Mutating an antibody Fv against a DUF6950 domain-containing protein

A phenylalanine, carried on a short loop between two strands, marked this site on the target, a DUF6950 domain-containing protein. All structures described here were modeled, and the effects on binding were estimated from them without any experimental test.

Target sequence: MSGRFHPAVERARARWRSEPFAWGAADCIISVCDYLLDRTGIDPAAPWRGSYCTPEGAEAICLRHGAALGLMRHGMARAGFVPGEPVPGAAVVVDMFGHEITGIFLGGRQTMLRLEGRGLVDWPAPVLEAWPCA

Starting Fv: VH: QVQLVQSGAEVKKPGASVKVSCKGSGYSFDSSASHWVRQAPGQRLEWIGEIVPILNSIRYNQKFKGRVTLTVDISASTAYMELSSLRSEDTAVYYCARNVEPEIGMDIWGQGTLVTVSS VL: DVVMTQSPLSLPVTPGEPASISCRSSQSLDLSKLRNYFNWYLQKPGQSPQLLIYGASNRASGVPDRFSGSGSGTDFTLKISRVEAEDVGVYYCMQRFQGIGTFGQGTKVEIK

Folding the sequences together gives this model.
Amino acid sequence: MSGRFHPAVERARARWRSEPFAWGAADCIISVCDYLLDRTGIDPAAPWRGSYCTPEGAEAICLRHGAALGLMRHGMARAGFVPGEPVPGAAVVVDMFGHEITGIFLGGRQTMLRLEGRGLVDWPAPVLEAWPCA
Amino acid sequence: QVQLVQSGAEVKKPGASVKVSCKGSGYSFDSSASHWVRQAPGQRLEWIGEIVPILNSIRYNQKFKGRVTLTVDISASTAYMELSSLRSEDTAVYYCARNVEPEIGMDIWGQGTLVTVSS
Amino acid sequence: DVVMTQSPLSLPVTPGEPASISCRSSQSLDLSKLRNYFNWYLQKPGQSPQLLIYGASNRASGVPDRFSGSGSGTDFTLKISRVEAEDVGVYYCMQRFQGIGTFGQGTKVEIK
């Protein structure tokens, strides 16, 4: 195949394309954390994985940390991931019309996202924070 | 050329509903936000809400929540605003506007649709 | 709810002279935060509004250099260094705080 991305990124892309979105199991945050678990063996979502299954539950846990960025910061810091430059394969939080969405940075200002009702979407959104996970 | 073209003027009785359309062209409608803003005669602009199709996201001014519904038809590149239980104070020009980048705001506006609510 | 207060509400000007419009918000706005935005719009007579300034200080595409914006927190200012006849109309500040938009009352700029 093209070899454009790290194998874990390619596996995440395949899953996000073919498997349905589900709150708590395959939403934007859990899906990025699944990628990190696959790639590194470390699960940043361990503190909240399995604690919700509805969009209201997702909102509630994000609000305990301020927003989605706060939740990701909490999980990433606890897991030992250090913020850095958005290099291809980095976990990121992006700004999408005032919504904080987690994704995987692809390079060239593009981020792959897992969106409800759309699945895999590549999007040119501003990066709010990045974790290179190298 | 980026354009927003709205439906024509409407005259309604109190208690009725109105649905205003806003057809976009020349840009990526699905990946943009659509806003609705109204202006009663001699009054300030008033933000009604925002719909972002790719996120299935809608935000409303709380003043209108419960009476306003924002929808889109992606295949027709058209946004709709429906306002129910109309009152005389809902008489206004209703504008749609697009937003493509979060920080820039409403950079292209429709021509406006006058809605008159009278007995 | 957020209240946006513009001053003055009416501003008669002589062409060639400077003009200044202030906007005060009841809600302090941290523009470094997501979903917090501050814009200025101009509505010329008989026209739809048009964007002038975004991010408190950035001119929108096609907006002349004579327009400038400044401010932070609760206090924002729009300045026109040399008013021209085509600058007449109503100027609105607009805040978006946590995604919810609020306009000021408007400032009507007209030629003396």

Numbering runs sequentially along each chain, and antibody residues are marked VH or VL. At the start, that phenylalanine, target Phe97, lay against VH Ala33, Val52 and Pro102. The CDR-H2 loop also covered target Met96, His99, Leu115, Arg118 and Trp123, while CDR-L1 reached target Asp95, Gly98, Glu100 and Leu128.

Round 1 changed VH valine 52 to isoleucine, in CDR-H2, and the variant was predicted to bind better. Both side chains rested on target Phe97, and VH Arg59 gave up a hydrogen bond to target His99. The extra carbon may have suited the ring in this setting, though the contacts showed no clear gain. This became the parent sequence.

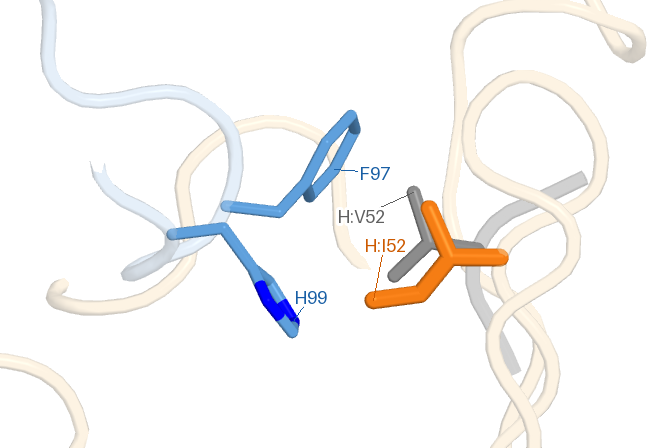
VH valine 52 to isoleucine, with the old side chain gray, the new one orange, and target Phe97 and His99 blue. In every panel, a dashed line is a polar contact in that particular model; a bond that most other predictions lack is treated as absent in the text.

In round 2, VH proline 102 to valine, in CDR-H3, gave a better predicted binder and was kept. The proline had touched target Phe97, whereas the valine found no consistent partner, so the contacts did not explain the gain. Removing the proline may have freed the loop's backbone.

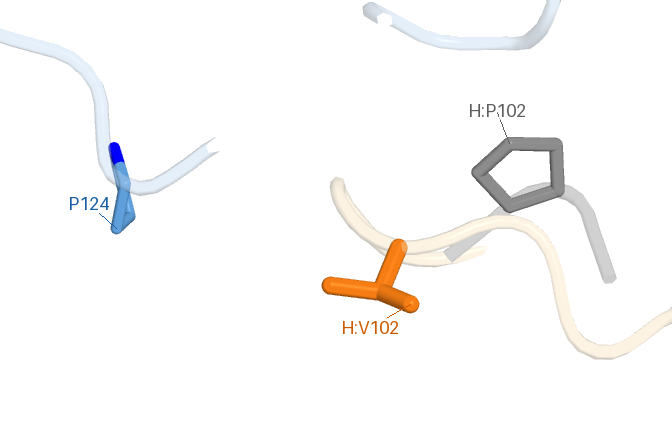
VH proline 102 to valine near target Pro124, with the old binder laid onto the new pose.

Round 3 combined VH serine 31 to tryptophan and serine 32 to tryptophan, in CDR-H1, with VH glutamate 101 to leucine, in CDR-H3. The result was far inferior by the score. In the parent sequence, VH Ser31 and Glu101 lay against target Trp123, and VH Ser32 grazed target Phe97. The variant could not be placed reliably. Two adjacent indoles may have been too bulky, but no single mutation could be blamed.

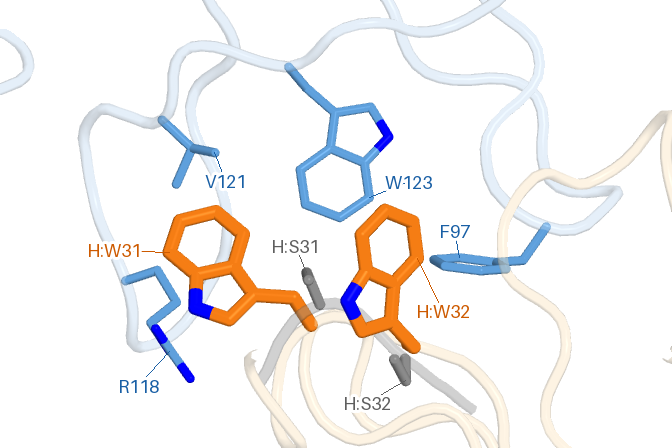
VH serines 31 and 32 to tryptophan, with target Phe97, Arg118, Val121 and Trp123.

Round 4 brought VH serine 31 to arginine, VH valine 102 to threonine and, in CDR-L1, VL leucine 31 to tyrosine. This variant was predicted to bind better, and all three mutations entered the parent sequence. VH Arg31 stayed against target Trp123 and added a hydrogen bond to the backbone of target Asp122. VH Thr102, shaped like valine but bearing a hydroxyl, hydrogen-bonded to the target backbone at Asp95 and Phe97 and nestled against both residues and Pro126. VL position 31 had no lasting contact before or after.

The pose also shifted. VH Ser57 gained a hydrogen bond to target His99, and VH Arg59 one to the backbone of target Gly98. VH Leu55 traded target Phe97 for Leu115, and VL Leu34 left target Asp95 and Gly98. Satisfying the target's exposed backbone plausibly helped, although the credit could not be divided among the mutations.

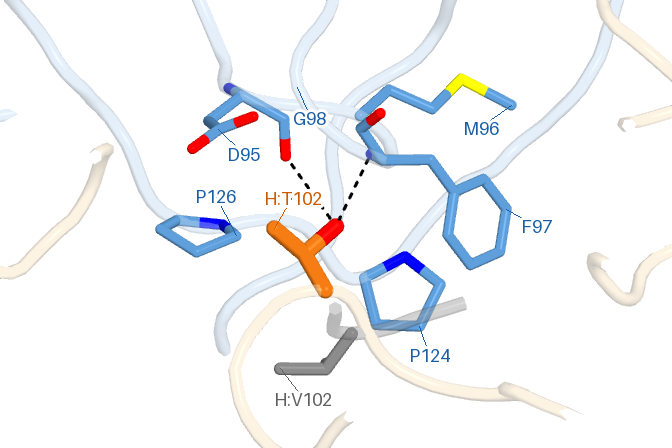
VH valine 102 to threonine, with target Asp95 through Gly98, Pro124 and Pro126.

In round 5, VL lysine 33 to arginine, in CDR-L1, left predicted binding about the same and was not kept. The lysine had no stable contact, the arginine only brushed target Glu85, and VL Arg35 came away from target Leu128. Exchanging positive side chains at the rim apparently mattered little.

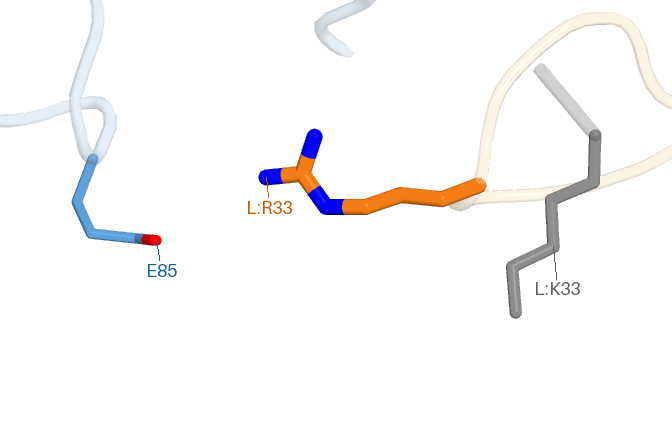
VL lysine 33 to arginine near target Glu85, with the old binder laid onto the new pose.

Round 6 took VH serine 32 to lysine, VH leucine 55 to glutamate in CDR-H2, and VL arginine 35 to tyrosine in CDR-L1, producing a far poorer predicted binder. Beforehand, VH Ser32 had skimmed target Phe97, VH Leu55 had covered target Met96, His99 and Leu115, and VL Arg35 had formed a salt bridge with target Glu100 while touching Leu128. No trustworthy arrangement emerged afterward. A charge on a largely hydrophobic patch and the removal of an ion pair were both plausible costs, but neither was tested alone.

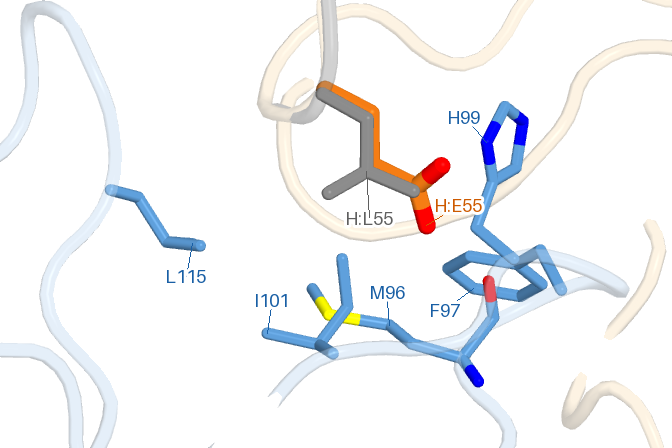
VH leucine 55 to glutamate, with the variant laid onto the earlier pose beside target Met96, Phe97, His99, Ile101 and Leu115.

Round 7, VH serine 57 to lysine in CDR-H2, came out about level by the score, and the serine stayed. Its hydrogen bond to target His99 gave way to the lysine lying against that residue, perhaps an even trade.

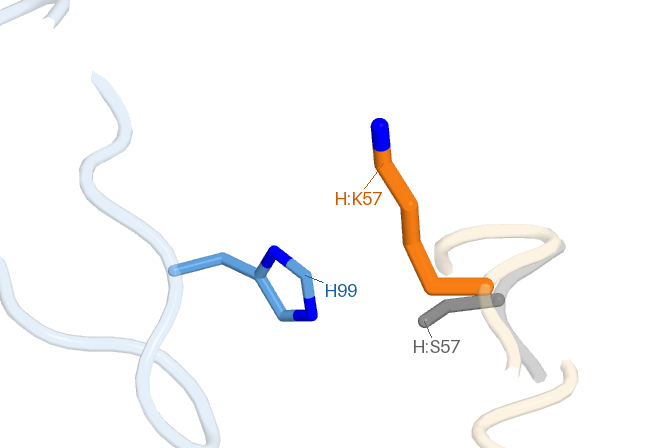
VH serine 57 to lysine beside target His99.

With VH isoleucine 52 to phenylalanine in round 8, the Fv was predicted to bind far worse. The isoleucine had touched only target Phe97, while the new ring also reached Met96 and Trp123. VH Arg59 settled against target Gly98, but VH Ile54 lost target Met96. The ring probably crowded a space its neighbor already filled well, so touching more of the target did not mean fitting better.

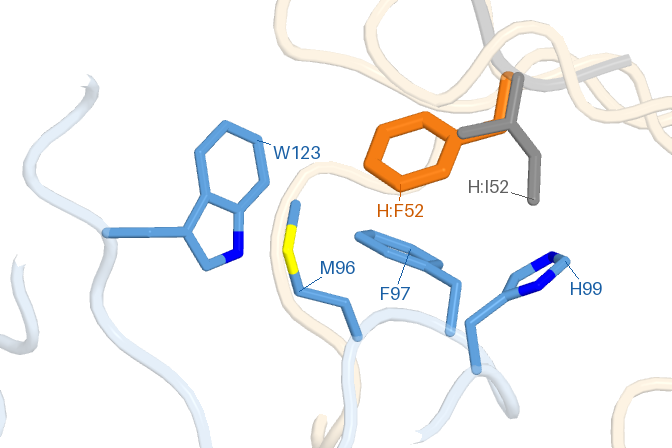
VH isoleucine 52 to phenylalanine among target Met96, Phe97, His99 and Trp123.

Round 9 changed VH threonine 102 to methionine and was far inferior by the score. Methionine lay along target Asp95, Phe97 and Gly98 but lacked the threonine's backbone hydrogen bonds and its contact with target Pro126. VH Arg31 and Arg59 also lost their bonds to the target backbone at Asp122 and Gly98, and VH Asn99 left target Phe97. A long chain without a hydroxyl seemed to unsettle the surrounding interface.

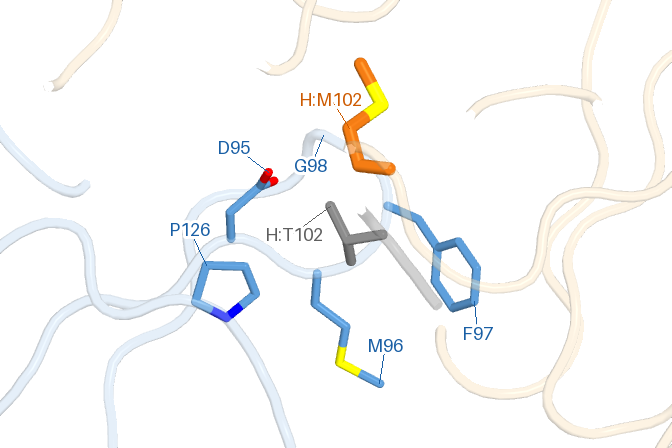
VH threonine 102 to methionine, with target Asp95 through Gly98 and Pro126.

Round 10 returned VH isoleucine 52 to valine, with essentially no change in predicted binding. Either residue sat against target Phe97, suggesting that isoleucine's earlier advantage depended on the surrounding sequence or pose. The parent sequence kept isoleucine.

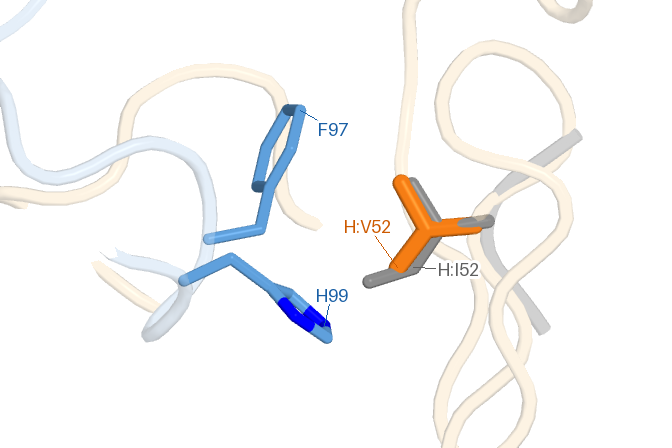
VH isoleucine 52 to valine beside target Phe97 and His99.

In round 11, VH threonine 102 to asparagine made a poorer predicted binder. Asparagine hydrogen-bonded to target Asp95 and contacted Asp95, Phe97 and Gly98, yet did not reproduce the threonine's bonds to the backbone. VH Glu103 lost its salt bridge to target Arg109 and its contact with Pro126, and VH Arg59 lost its bond to target Gly98. Polarity alone was apparently insufficient without threonine's geometry.

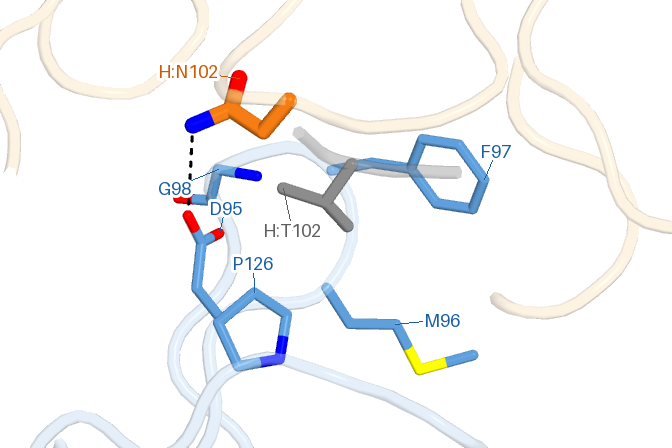
VH threonine 102 to asparagine, with target Asp95 through Gly98 and Pro126.

Round 12, VH serine 57 to methionine, was predicted to bind worse. Simple packing replaced the hydrogen bond to target His99. Elsewhere, VH Glu50 bonded to that histidine, VH Leu55 reached target Ile101 and VL Tyr31 met target Glu100. However, VH Arg31 and Arg59 lost their bonds to target Asp122 and Gly98, and VH Thr102 left target Pro126. Since lysine had given up the serine's bond without penalty, these wider losses were the likelier cause.

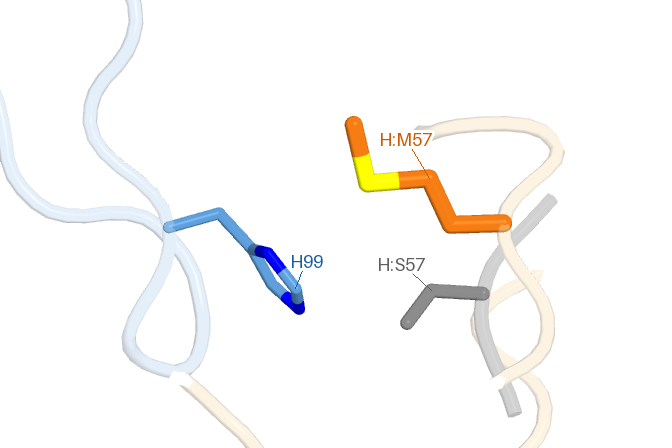
VH serine 57 to methionine beside target His99.

In round 13, VL leucine 34 to isoleucine, in CDR-L1, was neither superior nor inferior by the score and was set aside. The leucine had leaned on target Pro126, whereas the isoleucine just grazed target Leu128, which VL Arg35 no longer touched. The exact packing at this edge seemed unimportant.

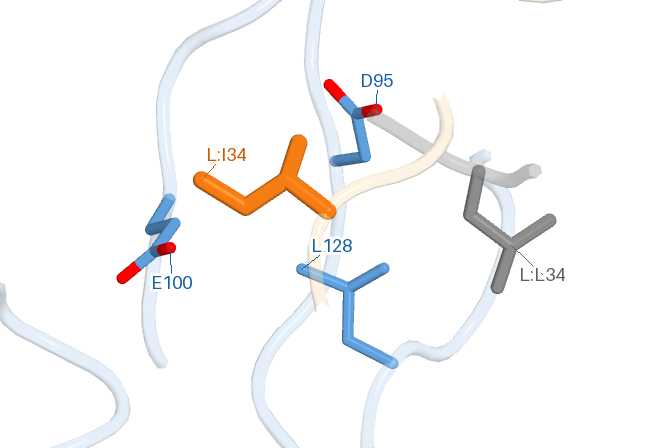
VL leucine 34 to isoleucine near target Asp95, Glu100 and Leu128, with the old binder laid onto the new pose.

Round 14 changed VL leucine 34 to tryptophan, arginine 35 to asparagine and tyrosine 37 to serine, all in CDR-L1, and gave a comparable predicted binder. VL Trp34 exchanged the leucine's contact with target Pro126 for Val127 and Leu128, bonding to the Val127 backbone. VL Asn35 gave up target Glu100 and Leu128, instead touching Pro126 and hydrogen-bonding to Asp95, a partner lost at VL position 37. VL Ser32 reached target Leu128 and VL Lys33 paired with target Glu85, while VH Arg31 lost its bond to target Asp122. Gains and losses presumably canceled, and the parent sequence stood.

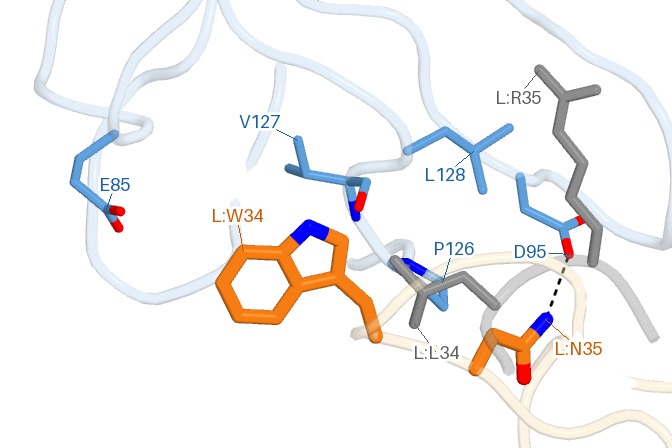
VL leucine 34 to tryptophan and arginine 35 to asparagine near target Glu85, Asp95 and Pro126 through Leu128, with the old binder laid onto the new pose.

The best design overall came from round 4, carrying VH Arg31, Ile52 and Thr102 with VL Tyr31. It was predicted to bind far better than the starting Fv, and its interface was modeled with confidence.

Final Fv: VH: QVQLVQSGAEVKKPGASVKVSCKGSGYSFDRSASHWVRQAPGQRLEWIGEIIPILNSIRYNQKFKGRVTLTVDISASTAYMELSSLRSEDTAVYYCARNVETEIGMDIWGQGTLVTVSS VL: DVVMTQSPLSLPVTPGEPASISCRSSQSLDYSKLRNYFNWYLQKPGQSPQLLIYGASNRASGVPDRFSGSGSGTDFTLKISRVEAEDVGVYYCMQRFQGIGTFGQGTKVEIK

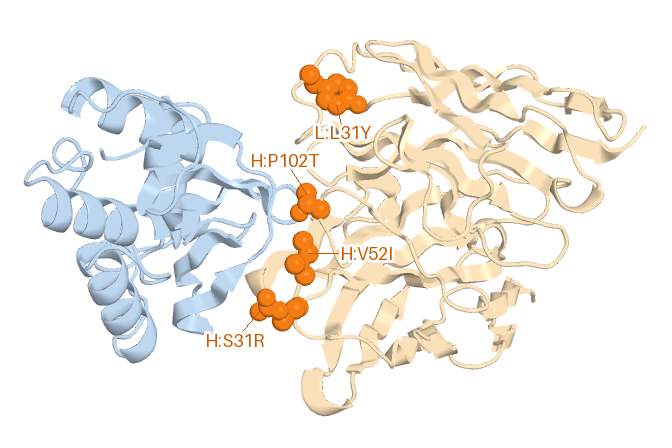
The final complex, with the target pale blue, the binder pale orange and side chains that differ from the start as orange spheres.

The predictions favored surrounding target Phe97 with compact side chains: VH Ala33, Asn99, isoleucine or valine at VH 52, and above all threonine at VH 102, bonded to the target backbone. Beside these, the favored design placed hydrophobic VH Ile54 and Leu55 over target Met96 and Leu115, and used VH Arg31 and Arg59 to reach more backbone. Serine or lysine served at VH 57, next to target His99. Salt bridges joined VH Glu103 to target Arg109 and VL Arg35 to target Glu100, although CDR-L1 tolerated other arrangements. The predictions disfavored phenylalanine at VH 52, methionine at VH 57, and methionine or asparagine at VH 102, along with the combinations that included paired tryptophans in CDR-H1 or glutamate at VH 55.